Design review of a minibinder for a Lacrimispora recombinase

The starting design was a 93-residue, three-helix minibinder modelled against a resolvase/invertase-type recombinase catalytic domain-containing protein from Lacrimispora, possibly a single domain of it. All structures and binding outcomes here were computed, not measured.

Target sequence: MKTDNKKSVSRNAWIYCRVASNENNSIEMQRDRLIRFANERGFNIAGISQDIGSGLDFSRKGLAETKKAVCSKNADVVLVFNVSRIGRDTLKTTAYMKELNTLGAEFLSPTDGTIDIDFLEDAISRYYIKELS

Starting binder: QDFSIYPLYFLIYQAEKFIDKMEKIKKKYPSLSKILDKKIEKTKKQIKEYMDFIENVDDDKLEEEAKKMFEKGEKELQKEIKEVEEEEKKAEQ

In silico complex, binder last:
Amino acid sequence: MKTDNKKSVSRNAWIYCRVASNENNSIEMQRDRLIRFANERGFNIAGISQDIGSGLDFSRKGLAETKKAVCSKNADVVLVFNVSRIGRDTLKTTAYMKELNTLGAEFLSPTDGTIDIDFLEDAISRYYIKELS
Amino acid sequence: QDFSIYPLYFLIYQAEKFIDKMEKIKKKYPSLSKILDKKIEKTKKQIKEYMDFIENVDDDKLEEEAKKMFEKGEKELQKEIKEVEEEEKKAEQ
């Protein structure tokens, strides 16, 4: 059995977009930029999900669709414009990203690059540990 | 142009590491405790400000305001780090 990493094959990307309100076609502009980014990087676009809603609300349907795609192995990279598109609640954002990362997905952003989820988790948990002590 | 809140997480982490460093210096040089306690509390308040900003900033203004906050915060943090290094050097003599 091969122990090789699958990094040598074209990666399957899931695009996730979020805006608080869709004024002036803002979600379409975000989506189109991410499609261009995926094409420039040679990703296979496995799907797109999007939400119009608060970054504090983690019951968003698009987040659930993104998670389902990662769980089913349809995608191994999630493309977001930046980390705030996933969420604004620091604990829930980090927890969501860590969960999908444990399932095999990386998060990549044209603004933020490869998002270091272990780093984010460290920063957030250190804050809450110090706040309690 | 395309600035985000992600660099603010680096700033928070750096500030947390700075607090750790100040706590270690306090143990080594107890005479610095009063000065360092003030700086630790200031740094904790700055971290809380960054966390609150991430959660509360208007989506429409997020990128512009995050850039301003990062630039101001990084400058302040480096100034405070330099001041603590100078106090530690004085205590070593």

The binder's first helix ran from target V83 and S84 along the target helix carrying F119, L120, I124 and R126. Its second helix lay against target T90 and Y127, and the following loop placed D59 among target R18, R85 and R88. Each mutant was made from the best binder so far, called the parent, and compared with it.

F10Y added a hydroxyl to a first-helix ring that rested on target F119. Predicted binding stayed about where it was, and the parent was kept. The tyrosine still met F119, and binder E16 picked up target A123, but the hydroxyl apparently found no useful partner.

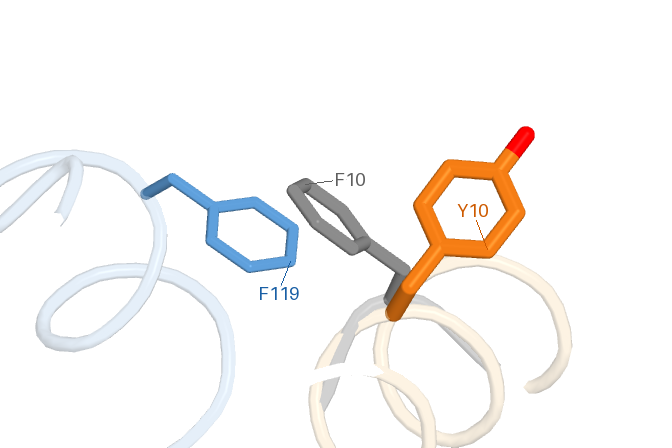
F10Y beside target F119, with the old side chain gray, the new one orange and target residues blue. These views use one predicted model apiece and draw its polar contacts as dashes; some don't hold up in repeat predictions, and the text doesn't count them.

E55D shortened a second-helix glutamate that lay against target D89 despite their like charges. The mutation was predicted to be highly detrimental and was dropped. No reliable pose emerged to explain why, though the glutamate's extra length may have let it pack while angling its charge away.

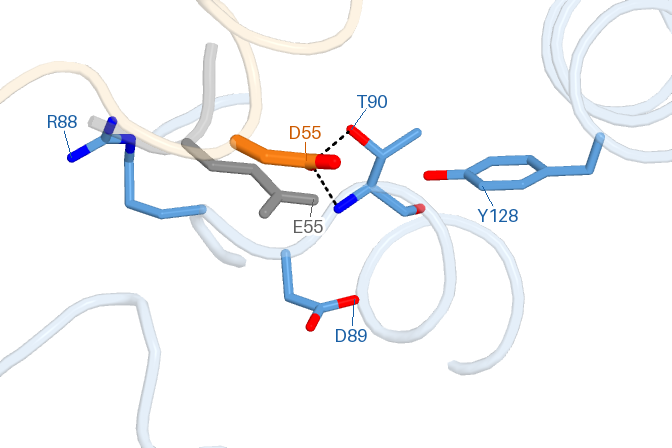
E55D with target R88, D89, T90 and Y128.

D2H+F10L+F53D+D59E changed D2, which paired with target R33; F10, on target F119; F53, which grazed target R88; and D59, in the arginine cluster. The mutant was expected to bind far more weakly than the parent and was discarded. It could not be placed with confidence. Losing the R33 pairing or putting a charge at a hydrophobic helix position could have hurt, but neither was tested alone.

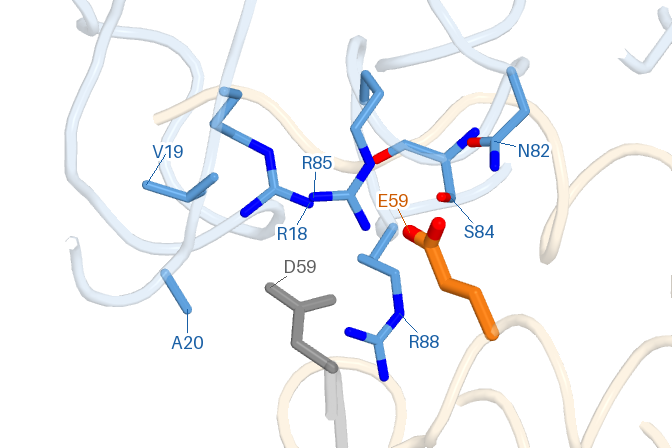
D59E, overlaid on the parent's pose, near target R18, A20, R85 and R88.

D2Y+Y6W+I19P+D59Y replaced the same two aspartates, along with I19, which brushed target K130, and Y6, which lay against target D112, I115 and L120. Modelled binding became much worse, so the parent stood. No dependable pose was found. The removed charges, the bulkier ring and a proline within the first helix were all plausible causes.

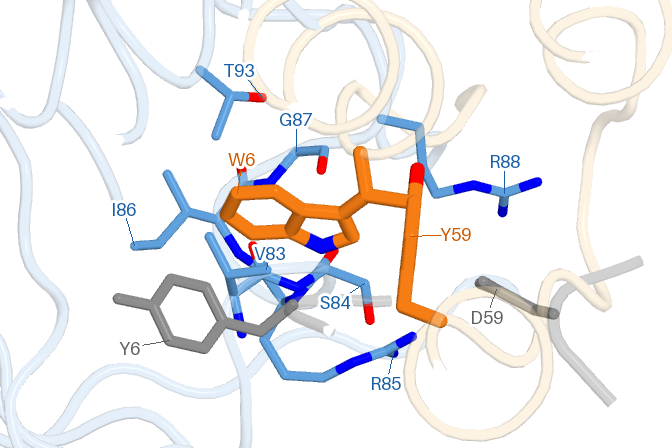
Y6W and D59Y, overlaid on the parent's pose, with target V83, S84, R85 and R88.

K48V replaced a second-helix lysine that only skimmed target Y127. It was predicted to be roughly neutral and was not kept. The valine settled against Y127, but binder I54 and E55 lost their packing with target T90 and D89, perhaps cancelling the gain.

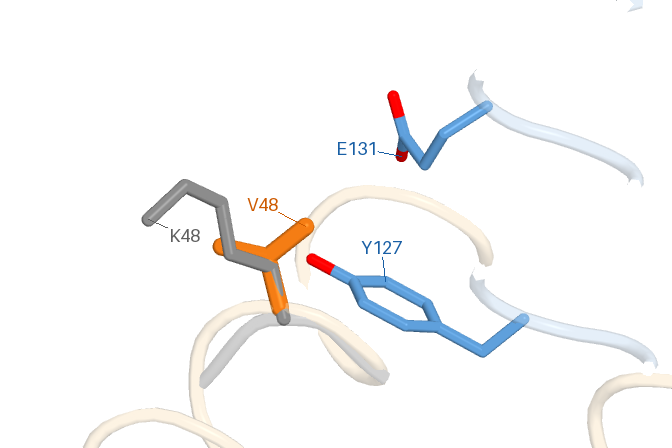
K48V with target Y127 and E131.

Y6K removed the first-helix tyrosine that sat against target D112, I115 and L120 and hydrogen-bonded to the D116 backbone. The mutant was expected to bind far more weakly and was set aside. It had no convincing pose, probably because a flexible, charged lysine could not replace a ring that both covered nonpolar surface and positioned a hydrogen bond.

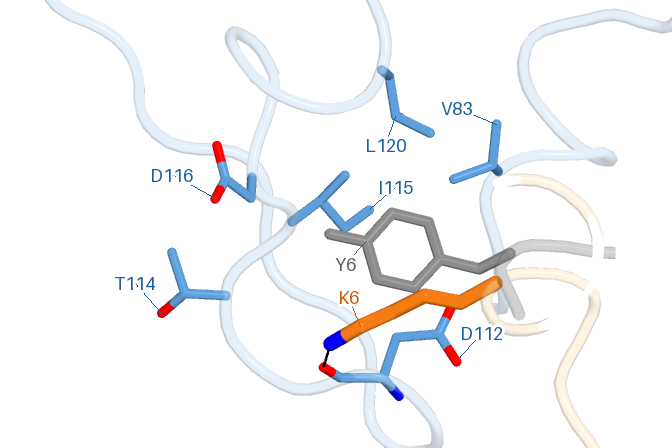
Y6K among target V83, D112, I115, D116 and L120.

D20E lengthened a first-helix acid that formed a salt bridge with target R126. Computed binding hardly moved, and the parent remained. The bridge survived, suggesting that either length could reach the flexible arginine. Elsewhere, binder E16 gained target A123 and binder L62 left target S84.

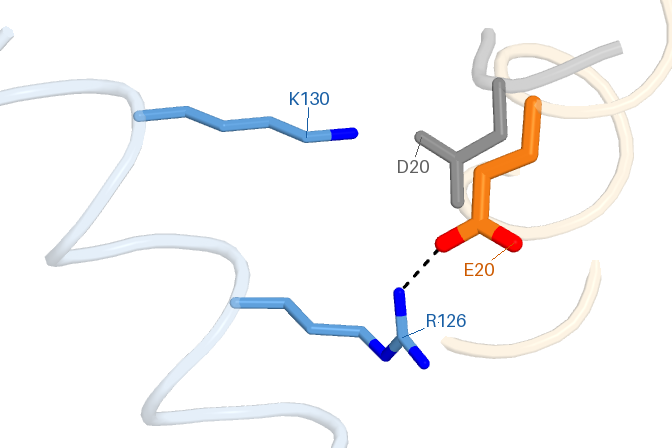
D20E with target R126 and K130.

E16F+M51S+E55V+E63P altered E16, which met target R126 and the Y127 backbone; M51, nestled among target T90, I124 and Y127; E55, beside target D89; and E63, at the fringe of target F81 and N82. The set was predicted to be severely detrimental and was rejected. Its placement was uncertain. Lost hydrophobic bulk at position 51 or a proline in the third helix may have contributed, but the effects could not be separated.

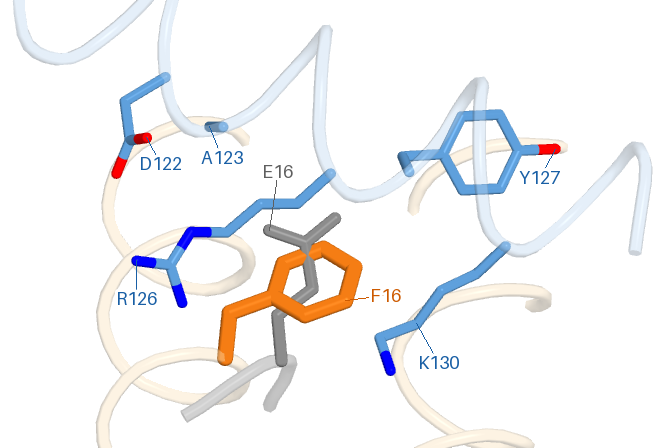
E16F with target D122, A123, R126, Y127 and K130.

D2E extended the acid near the binder's N-terminus that paired with target R33. Expected binding was on par with the parent, which was retained. The glutamate kept the salt bridge and added a hydrogen bond to target T111, while binder L62 lost target S84. An extra polar contact from a presumably mobile tail seemed worth little.

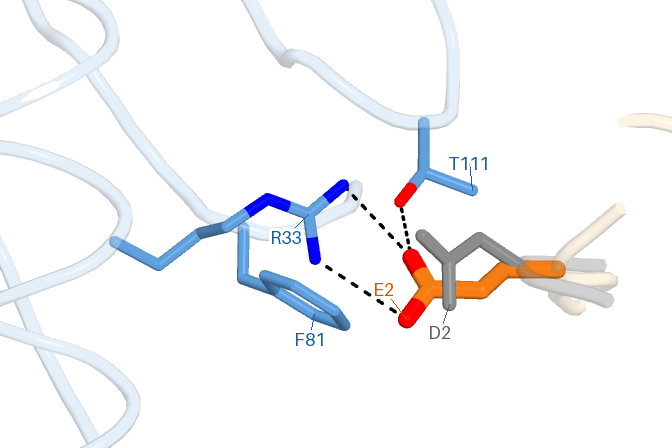
D2E with target R33, F81 and T111.

D59E alone lengthened the loop acid that bridged target R18, R85 and R88, touched A20 and hydrogen-bonded to its backbone. Predicted binding was essentially unchanged, and the parent stayed. The salt bridges and A20 packing persisted, while the backbone bond and binder L62's contact with target S84 disappeared. Charge appeared to matter more than length, so D59E by itself did not explain the earlier loss with D2H+F10L+F53D+D59E.

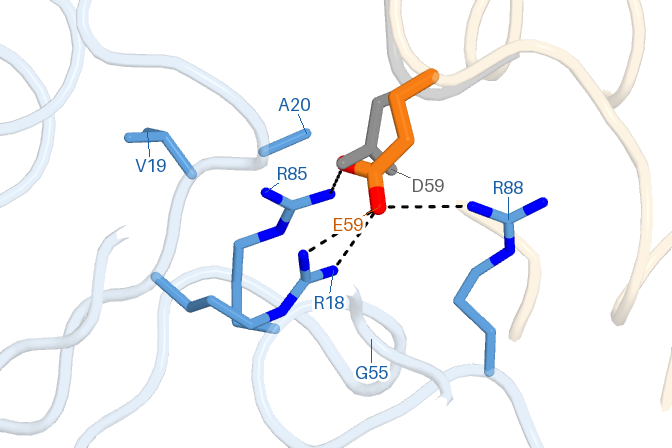
D59E among target R18, A20, R85 and R88.

F10I exchanged the ring on target F119 for a branched aliphatic side chain. The change was computed to be about neutral and was not adopted. Isoleucine still touched F119, so aromatic contact seemed unnecessary here. Binder E16 again gained target A123, and binder L62 lost target S84.

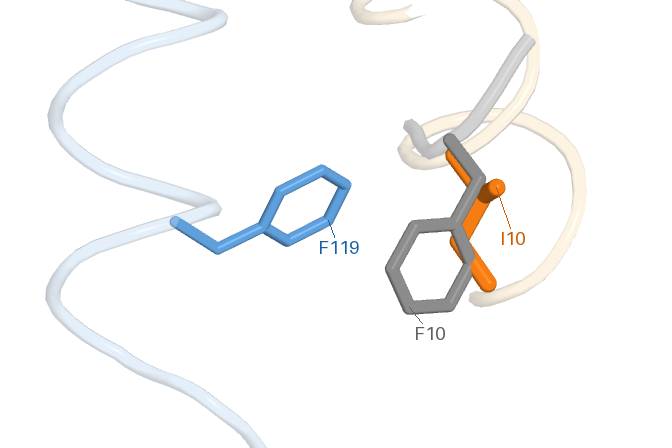
F10I beside target F119.

F10K put a charged residue in place of the same ring on target F119. The mutant was expected to bind about as well as the parent, which kept its place. Lysine lay against F119, and binder E16 reached target A123. The position was probably exposed enough for the lysine's carbon chain to pack while its charge stayed in water.

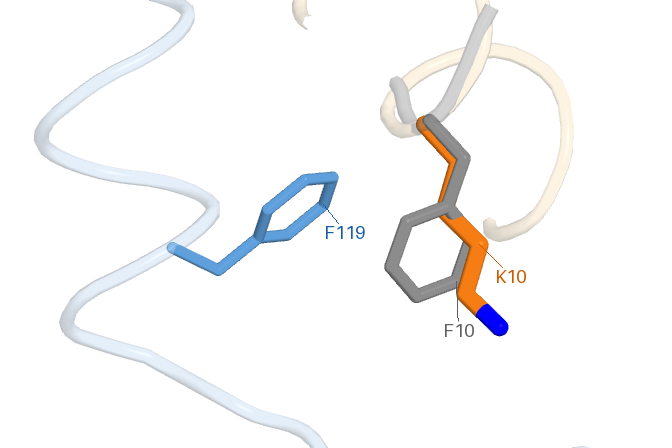
F10K beside target F119.

M51F replaced the second-helix methionine lying among target T90, I124 and Y127. Predicted binding improved, and this mutant became the parent. Phenylalanine met the same residues, and its broad, rigid ring probably filled the patch more completely. Binder Y9 traded target I124 for F119 and a hydrogen bond to T90, while binder I54 and E55 lost their packing against target T90 and D89.

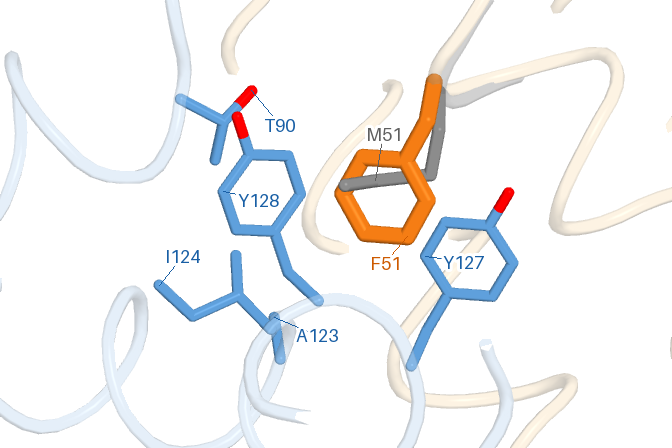
M51F with target T90, A123, I124, Y127 and Y128.

I54Q+V57E+D59L+E63W changed I54 and V57, whose backbones hydrogen-bonded to target R88; D59, in the arginine cluster; and E63, now hydrogen-bonded to target N82. The combination was predicted to be strongly detrimental and was dropped. No trustworthy pose resulted. Leaving the arginines without their acidic partner was a likely cause, though not an isolated one.

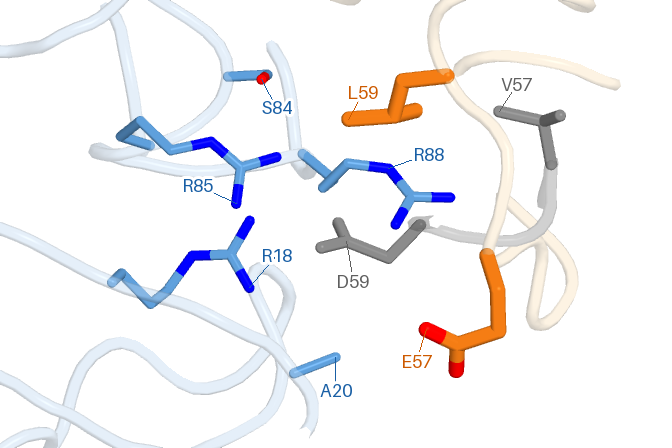
D59L and V57E, overlaid on the parent's pose, near target R18, A20, R85 and R88.

F51A cut the ring resting on target T90, I124 and Y127 back to a methyl group. The mutant was expected to bind far more weakly, so F51 stayed. Alanine reached only Y127. Binder Y9 regained target I124 but lost its bond to T90, and binder I54 returned to T90. These shifts apparently could not make up for the missing hydrophobic bulk.

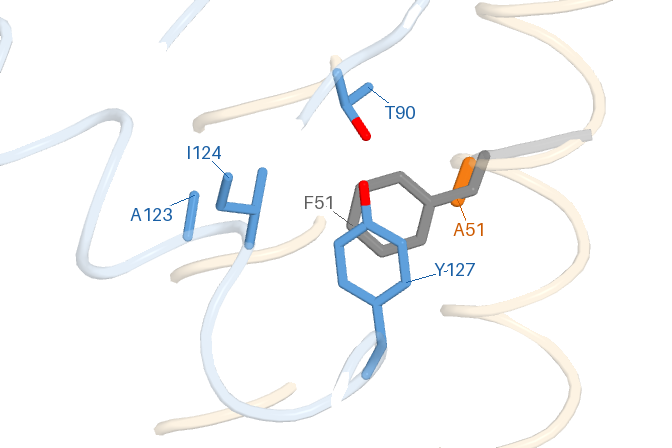
F51A with target T90, A123, I124 and Y127.

I5V+Y13M+V57G+D59E changed I5, on target V83 and S84; Y13, on target F119; V57, bonded through its backbone to target R88; and the arginine-bridging D59. Modelled binding got better, and all four mutations entered the parent. M13 spread across target F119, D122 and A123, whereas V5 nearly withdrew from its partners. G57 and E59 kept their contacts, and binder F53 gained a backbone bond to R88. Binder Y9 and I54 recovered packing with target I124 and T90 respectively, although Y9 lost its T90 bond and binder E55 left target L56. A better-fitting methionine or a more pliable glycine loop may have helped, but no single mutation could be credited.

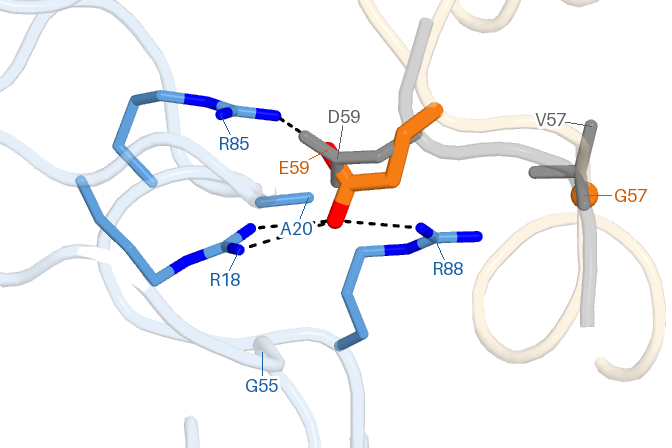
D59E and V57G with target R18, A20, G55, R85 and R88.

K17D reversed the charge of a first-helix lysine that had no lasting target contact. It was predicted to be beneficial and was carried forward. The aspartate formed a salt bridge with target R126, binder E16 gained a salt bridge and a backbone hydrogen bond to that arginine, and binder I19 settled against target K130. The swap probably turned repulsion into attraction, completing an acidic patch with binder E16 and D20.

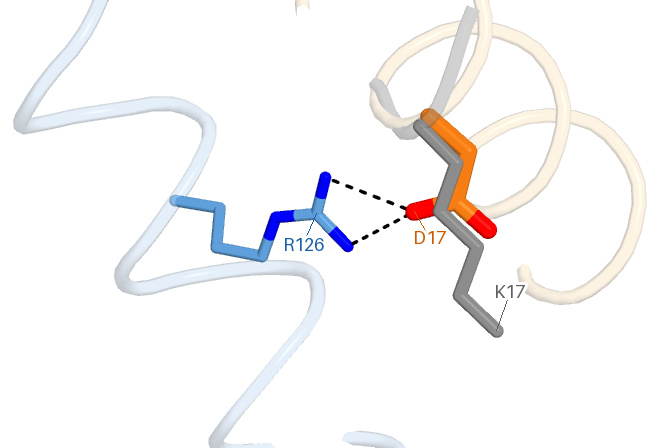
K17D beside target R126.

Y9H+E16M+I54L+L62I altered Y9, on target F119, L120 and I124; E16, engaged with target R126, Y127 and K130; I54, at target R88 and T90; and L62, on R88. The mutant was expected to bind far more weakly than the parent and was not kept. H9 lost I124, M16 kept packing but gave up the polar bonds, L54 lost T90, and I62 stayed on R88. Binder Y6, I19 and F51 also lost target I115, K130 and I124 respectively. Binder E59 gained contacts with target G55 and R88, and binder E63 paired with target R85, but these seemingly did not offset the losses along the target helix. No one mutation could be blamed.

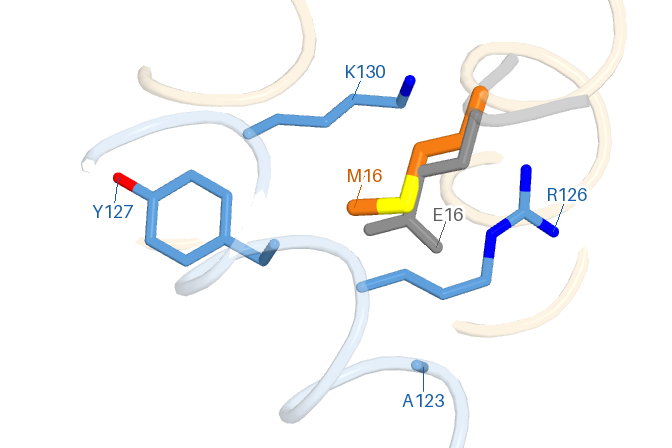
E16M with target A123, R126, Y127 and K130.

The best design was I5V+Y13M+K17D+M51F+V57G+D59E. It had a confidently modelled interface and was predicted to bind far better than the starting design.

Final binder: QDFSVYPLYFLIMQAEDFIDKMEKIKKKYPSLSKILDKKIEKTKKQIKEYFDFIENGDEDKLEEEAKKMFEKGEKELQKEIKEVEEEEKKAEQ

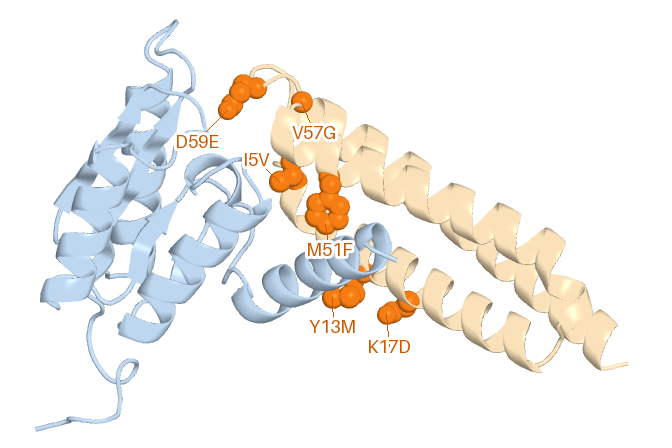
The final complex, with the target pale blue, the binder pale orange and side chains that differ from the start as orange spheres.

The predictions favored a hydrophobic center flanked by acids. The clearest anchors were tyrosine at binder position 6, against target I115 and L120, and a large nonpolar residue at 51, against target T90, I124 and Y127, where phenylalanine outdid methionine and alanine fell far short. Binder Y9 and M13 extended this surface, though neither was tested alone, while position 10 accepted aromatic, aliphatic and charged residues.

On one flank, the predictions favored acids at binder positions 16, 17 and 20 facing target R126, with the gain isolated only for D17. On the other, they favored an acid of either length at 59 among target R18, R85 and R88, with the nearby binder backbone bonded to R88. They argued against lysine at 6, a small residue at 51 and shortening E55 to aspartate. Helix prolines and an uncharged residue at 59 also looked worth avoiding, though that evidence came only from combined mutations.